# Side-chain changes in a minibinder against a bacterial HEPN domain protein

The starting design is a 64-residue minibinder that lays two helices against a largely helical surface of its target, a bacterial HEPN domain-containing protein.

Target sequence, possibly a single domain of the protein: MATTGGRAPLDEEEFRRWRSEADRALASAEREAAAGAHNWACFLAEQAAQLGLKGLLHGLGLGPWGHDLPRLGARAAEAGIEVPTGIREVLARLGRHYIPPRYPDAHPSGPPGEHYTEADSRQAAEDARAVLAFVDGAWEVLRG

Starting design: SEEEDEEKDEEDYELLEANVLYFLALDAARDSGVISDPEEYRRLKAEARARMEAIMARLPARQQ

On the binder's first helix, Leu16, Val20 and Phe23 cover a patch formed by target Phe43, Leu44, Gln47 and Tyr98. To either side, binder Glu17 and Asp27 form salt bridges with target Lys54 and Arg31. The second helix gathers Arg49, Met52, Glu53 and Met56 around target Trp40.

All structures and binding effects here are model predictions, and experiments might show otherwise. Mutations are always in the binder, and each variant is built on, and compared with, the best design so far.

## 1. Arg49Tyr + Glu53Lys

Both original residues lie against target Trp40, and Arg49 also forms a salt bridge with target Glu32. The variant's predicted affinity is maintained, and it is not adopted. Both replacements still touch the tryptophan. Target Glu32 gains a hydrogen bond from Tyr49 and a salt bridge from binder Lys45, which may compensate for the arginine.

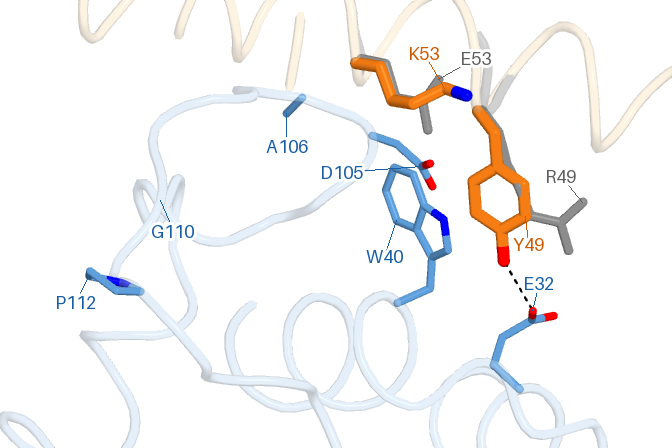
Arg49Tyr + Glu53Lys, with old side chains in gray, new ones in orange and target residues, including Glu32 and Trp40, in blue. The close-ups each come from a single predicted structure, whose polar contacts are dashed; a bond that most other predictions lack is treated as absent in the text.

## 2. Glu14Tyr + Glu53Ala

Glu14, on the first helix, grazes target His67, while Glu53 rests on target Trp40. With these mutations, modelled binding holds steady, and neither is kept. Tyr14 leans on the histidine, and even alanine reaches the tryptophan, suggesting that the carboxylate at 53 contributes little.

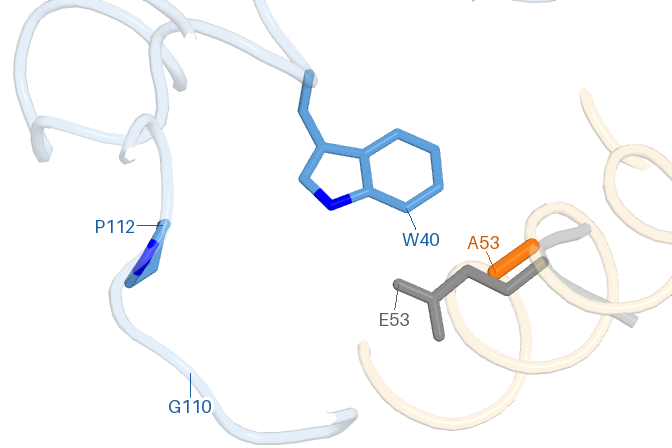
Glu53Ala near target Trp40, Gly110 and Pro112.

## 3. Arg49Ala + Met52Phe

Arg49 pairs with target Glu32 and, like Met52, touches target Trp40. The mutations are predicted to render the binder far less sticky toward the target. The salt bridge disappears, and Phe52 reaches target Phe43, while binder Leu16 loses that ring and Met56 loses the tryptophan. Lost charge pairing, aromatic crowding or both could be responsible.

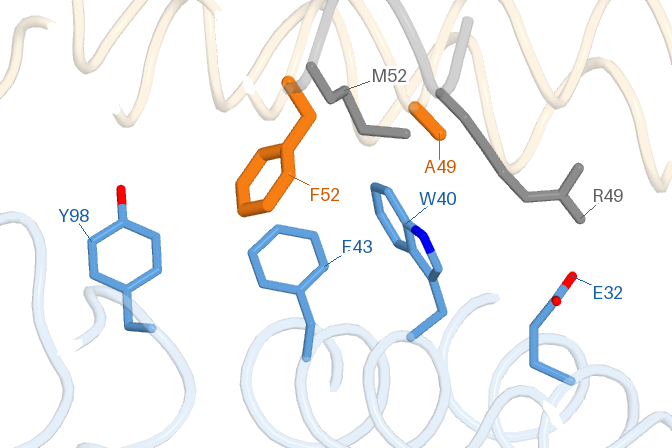
Arg49Ala + Met52Phe with target Glu32, Trp40 and Phe43.

## 4. Glu53His + Gln64Asp

Glu53 contacts target Trp40, and the terminal Gln64 brushes target Arg96. Computed affinity is about the same, so the starting design stays. His53 only skims the tryptophan and Asp64 has no lasting partner, which suggests that both original contacts are dispensable.

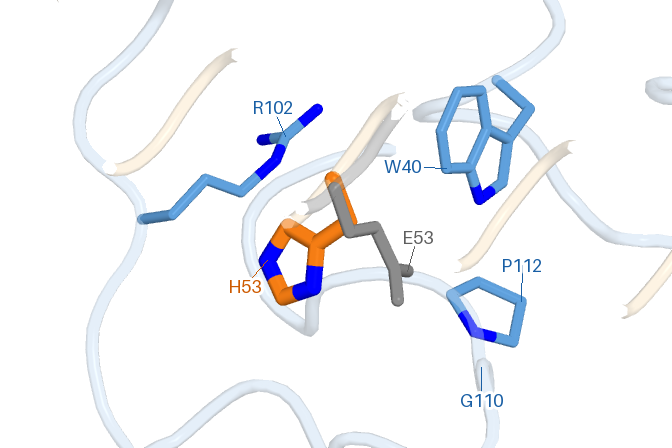
Glu53His near target Trp40 and Arg102.

## 5. Val20Gln + Arg62Met

Val20 sits against target Phe43 and Gln47, while Arg62, late in the second helix, forms a salt bridge with target Asp68. With this pair, predicted binding weakens sharply. The binder cannot be placed reliably, so its new contacts are unknown. Burying a polar amide and removing a charge pair are both plausible costs.

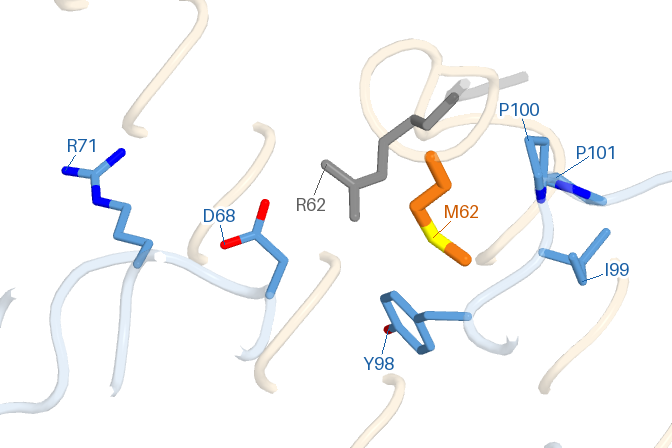
Arg62Met with target Asp68 and Arg71.

## 6. Glu10His + Tyr13His

Early in the first helix, Glu10 hydrogen-bonds to target His67, and Tyr13 lies against target His67 and Tyr98. The mutations leave the modelled binder about as sticky as before and are not retained. His10 disengages, but His13 keeps both partners and adds a hydrogen bond to the tyrosine, perhaps balancing the loss.

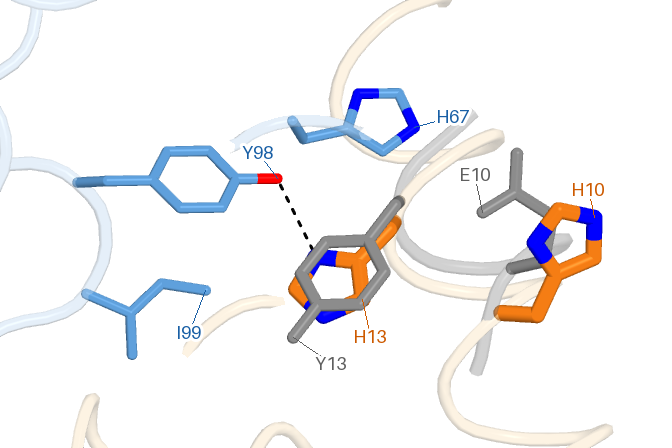
Glu10His + Tyr13His with target His67, Tyr98 and Ile99.

## 7. Leu16Tyr + Gln64Tyr

Leu16 nestles against target Phe43 and Tyr98, whereas Gln64 hardly reaches target Arg96. The variant's predicted affinity decreases greatly, and no dependable arrangement of the complex emerges. Tyrosine may be too large or polar for the leucine's site, although its effect is not isolated.

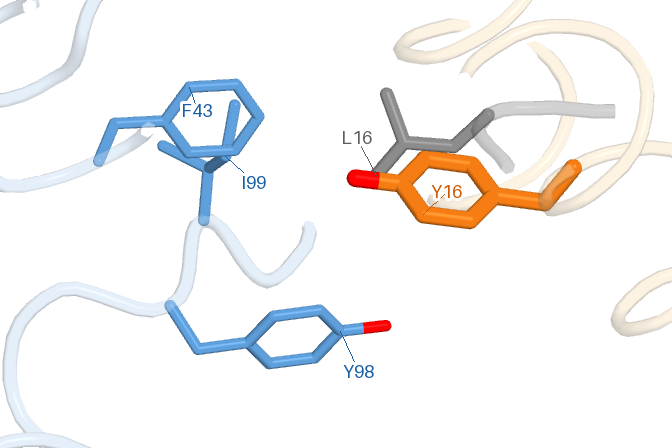
Leu16Tyr with target Phe43, Tyr98 and Ile99.

## 8. Tyr41His + Pro60Val

On the second helix, Tyr41 has no stable target contact, and Pro60 lightly touches target Ile99 and Arg102. With these mutations, predicted binding improves, and the variant becomes the best design so far. Val60 settles against target Arg102, while His41 remains unengaged. Replacing proline restores a backbone NH and may steady the helix as well as improve packing, but either mutation could contribute.

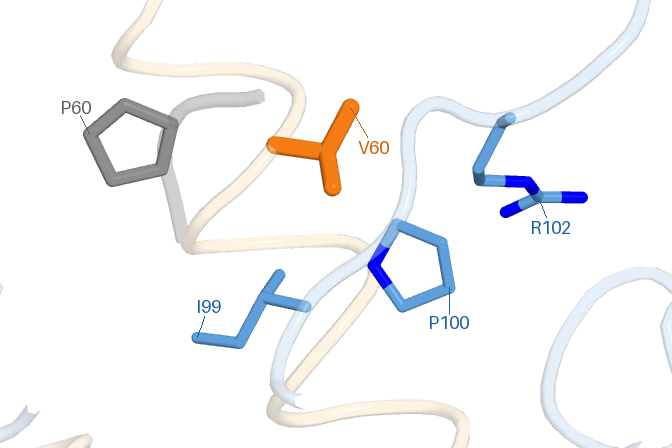
Pro60Val beside target Ile99, Pro100 and Arg102.

## 9. Glu53Tyr + Met56Asn

In the updated design, Glu53 touches target Trp40 and Gly110, and Met56 touches target Trp40, Phe43 and Pro111. The pair is expected to make the binder less sticky. Tyr53 moves to target Pro101 and Asn56 to target Ile99 and Pro100, while binder Leu16 loses target Phe43. A short, polar asparagine probably cannot replace methionine against the aromatic rings, though Tyr53 may share the blame.

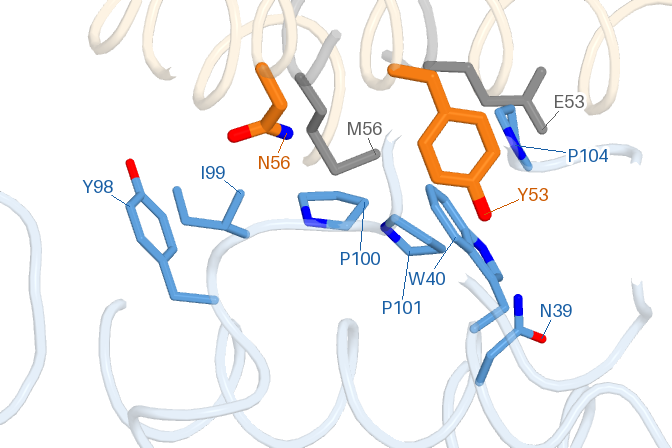
Glu53Tyr + Met56Asn with target Trp40, Ile99, Pro100 and Pro101.

## 10. Lys45Arg + Arg49Tyr

Lys45 makes only glancing contact with target Glu32, while Arg49 pairs with that glutamate and touches target Trp40. Predicted affinity is maintained, and the variant is set aside. Arg45 takes over the salt bridge, and Tyr49 hydrogen-bonds to the glutamate while still covering the tryptophan. The positive charge can apparently come from either helical turn.

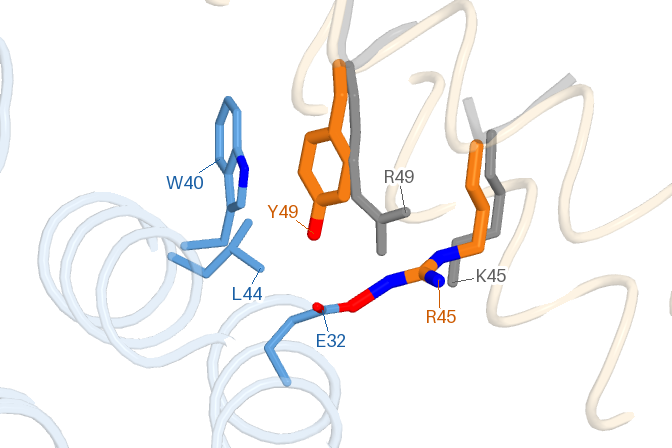
Lys45Arg + Arg49Tyr with target Glu32, Trp40 and Leu44.

## 11. Leu16Tyr + Val60Trp

Leu16 contacts target Phe43 and Tyr98, and Val60 contacts target Arg102. With both enlarged, computed binding weakens greatly. Tyr16 keeps the same partners and Trp60 reaches target Pro101, Tyr103 and Pro104, but binder Met56 loses target Trp40 and Phe43. The added bulk may pry the second helix from those rings. Both Leu16Tyr variants fare badly, casting suspicion on that mutation.

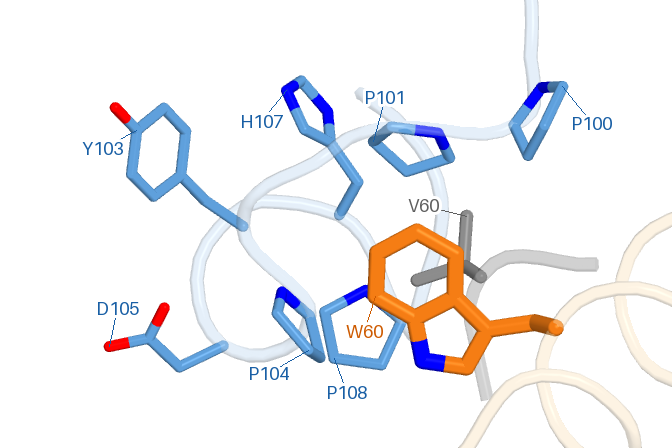
Val60Trp with target Pro101, Tyr103 and Pro104.

## 12. Leu24Phe + Met52Val

Leu24, on the first helix, rests on target Arg24 and Ala25, and Met52 on target Trp40. The mutations render the binder no more or less sticky in the prediction and are not kept. Phe24 spans target Ala25, Ser28, Leu44 and Leu51, and Val52 meets target Trp40 and Phe43. Binder Leu16 loses the latter, so packing seems redistributed with no net gain.

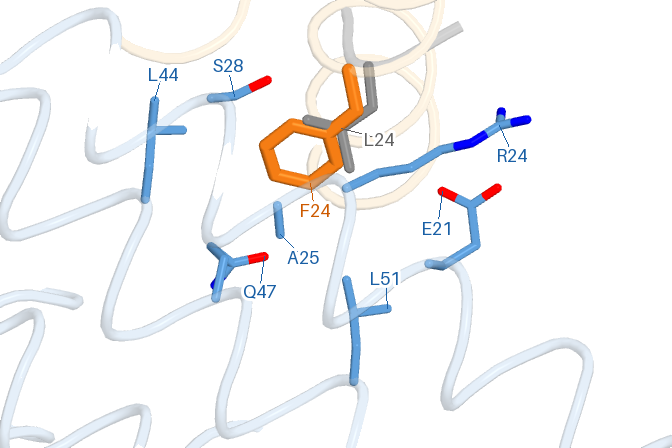
Leu24Phe among target Ala25, Ser28, Leu44 and Leu51.

## 13. Glu10Leu + Glu53Thr

Glu10 hydrogen-bonds to target His67, and Glu53 lies against target Trp40 and Gly110. The variant's computed affinity is essentially unchanged, and it is not adopted. Leu10 scarcely reaches the histidine, or Thr53 the tryptophan, again implying that these positions are peripheral.

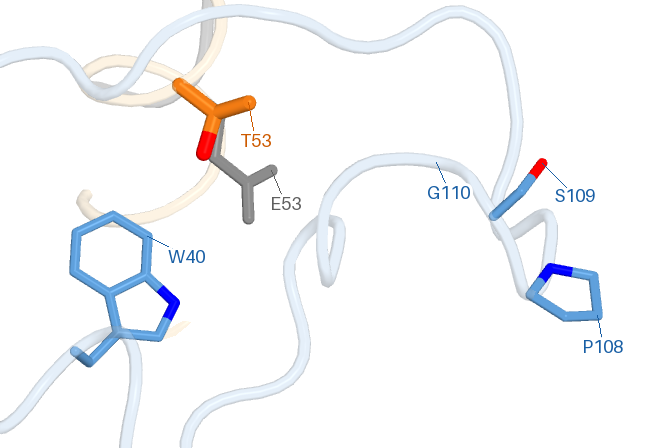
Glu53Thr near target Trp40 and Gly110.

## 14. Tyr13Lys + Arg30Phe

Tyr13 touches target His67, Tyr98 and Ile99, while Arg30 holds its positive charge close to target Arg31. With these mutations, predicted binding improves, and both are carried forward. Lys13 still lies along the histidine and tyrosine, and Phe30 just brushes the arginine. Binder Leu21 and Phe23 gain contacts with target Leu51 and Glu32, respectively, and binder Asp27 hydrogen-bonds to target Ser28. Relief of charge repulsion is a plausible cause, although neither mutation is tested alone.

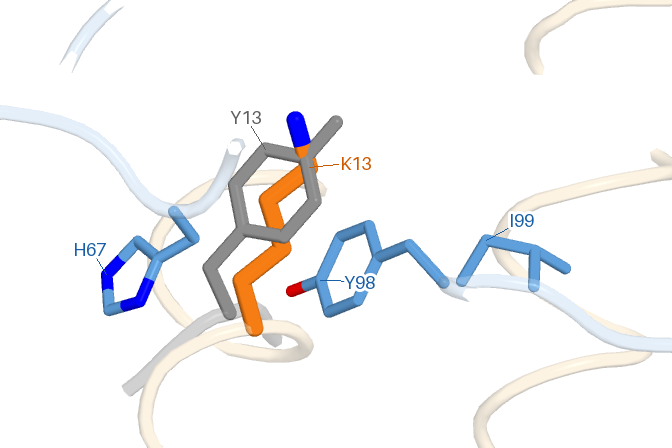
Tyr13Lys with target His67, Tyr98 and Ile99.

## 15. Lys13Phe + Ala28Val

Lys13 contacts target His67 and Tyr98, and Ala28 contacts target Arg24. The pair is predicted to leave the binder similarly sticky, so the best design so far stands. Both replacements keep the same partners, suggesting that position 13 needs a packing surface more than a charge.

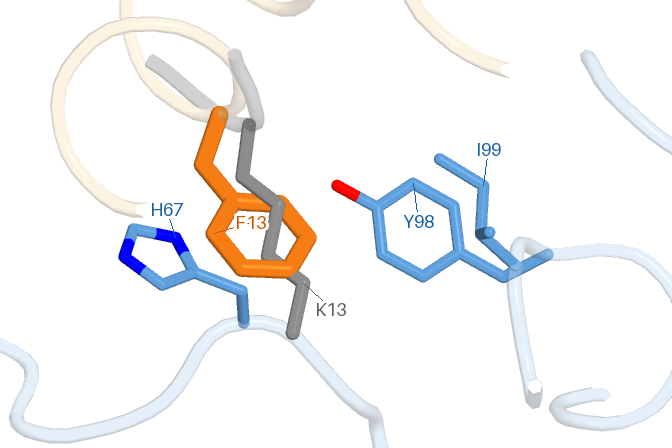
Lys13Phe with target His67, Tyr98 and Ile99.

## 16. Leu24Ala + Met52Arg

Leu24 covers target Arg24 and Ala25, and Met52 adjoins target Trp40. The variant's predicted affinity falls steeply. Neither new residue holds a contact, the binder shifts, and its Glu17 leaves target Trp18. Alanine is probably too small and arginine too polar to supply the lost hydrophobic packing, but their effects cannot be separated.

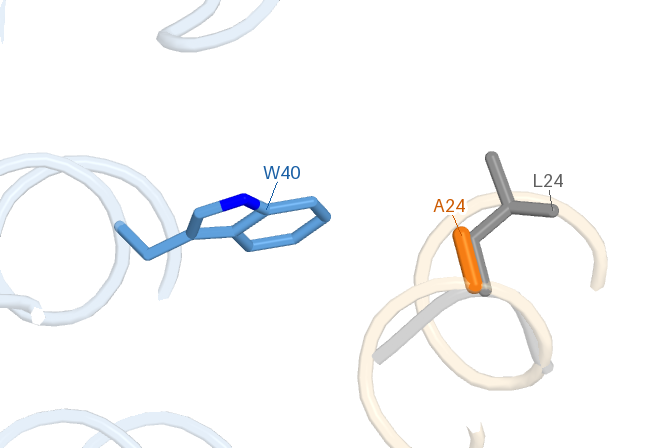
Leu24Ala, with the old binder overlaid on the new pose and target Trp40 drawn.

## 17. Glu10Asp + Glu17Phe

Glu10 hydrogen-bonds to target His67, while Glu17 touches target Trp18 and pairs with target Lys54. With these mutations, modelled binding holds steady, and neither is retained. Both polar interactions vanish, but Phe17 lies against target Trp18, Leu51 and His67, so aromatic packing may make up the difference.

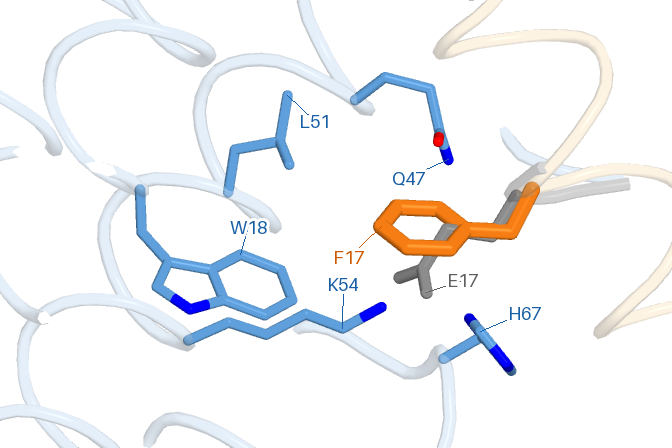
Glu17Phe among target Trp18, Leu51, Lys54 and His67.

## 18. Leu16Glu + Asp27Lys

Leu16 sits on target Phe43 and Tyr98. Asp27 bonds with target Ser28 and Arg31, although it lies near the like-charged target Glu32. The mutations are predicted to make the binder far less sticky. No reliable placement is found, so contacts cannot explain the loss. A carboxylate in a hydrophobic site and a lysine facing arginine would both be expected to hurt.

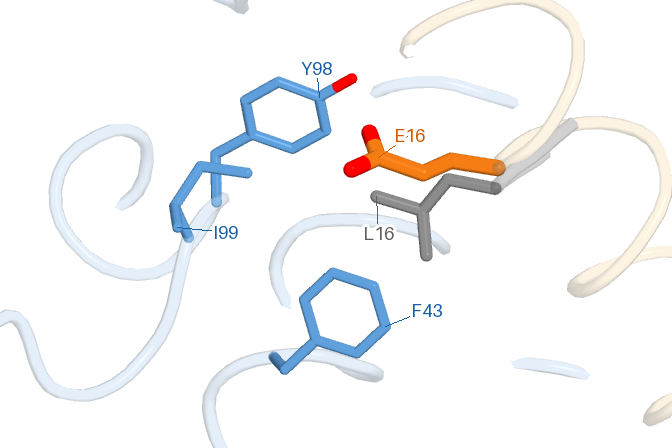
Leu16Glu, overlaid on the earlier design's pose, with target Phe43, Tyr98 and Ile99.

## 19. Met52Tyr + Met56Tyr

Both methionines touch target Trp40, and Met56 also reaches target Phe43 and Ile99. The variant's computed affinity decreases greatly. Tyr52 contacts both aromatic rings, Tyr56 moves to target Pro100, and the binder shifts, its first helix losing contacts with target His67 and Phe43. Two rigid rings seem unable to fit where flexible methionines do.

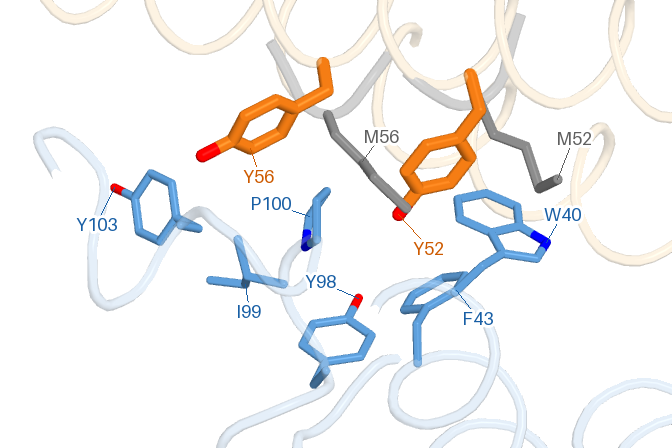
Met52Tyr + Met56Tyr with target Trp40, Phe43 and Pro100.

## The final design and the target's preferences

The best design overall is variant 14, which carries Tyr13Lys + Arg30Phe + Tyr41His + Pro60Val and is predicted to bind far better than the start.

Final sequence: SEEEDEEKDEEDKELLEANVLYFLALDAAFDSGVISDPEEHRRLKAEARARMEAIMARLVARQQ

Its interface is modelled with confidence and retains the original hydrophobic center. Target Arg31 forms salt bridges with binder Asp27 and Asp31 and now touches binder His41, while target Glu32 pairs with binder Lys45 and Arg49.

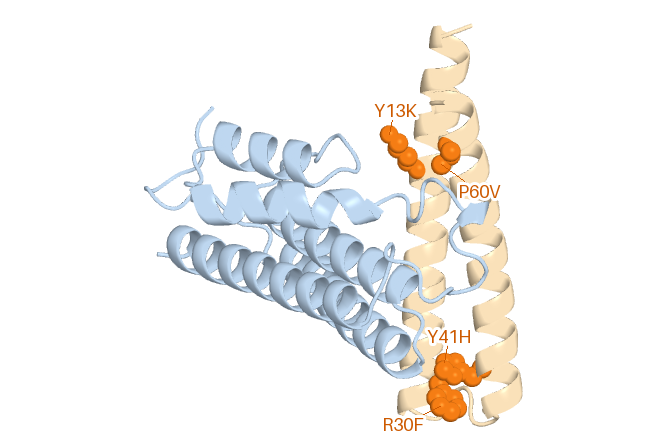
The final complex, with the target in pale blue, the binder in pale orange and side chains that differ from the start as orange spheres.

The predictions favor a core of nonpolar, nonaromatic side chains, binder Leu16, Val20, Met52 and Met56, against target Trp40, Phe43 and Tyr98. Valine is tolerated at 52, and position 24 suits a sizeable hydrophobe such as leucine or phenylalanine. Around this core, the predictions favor an acid at 27 facing target Arg31, an uncharged residue at 30, a base at 45 or 49 for target Glu32, and valine over proline or tryptophan at 60. Positions 10, 13 and 53 accept varied side chains, and 17 accepts glutamate or phenylalanine.

Because every variant pairs two mutations, these assignments remain inferences. The clearest pattern concerns what to avoid: every variant placing an aromatic, polar or charged residue at 16, 20, 52 or 56 is predicted to bind more weakly.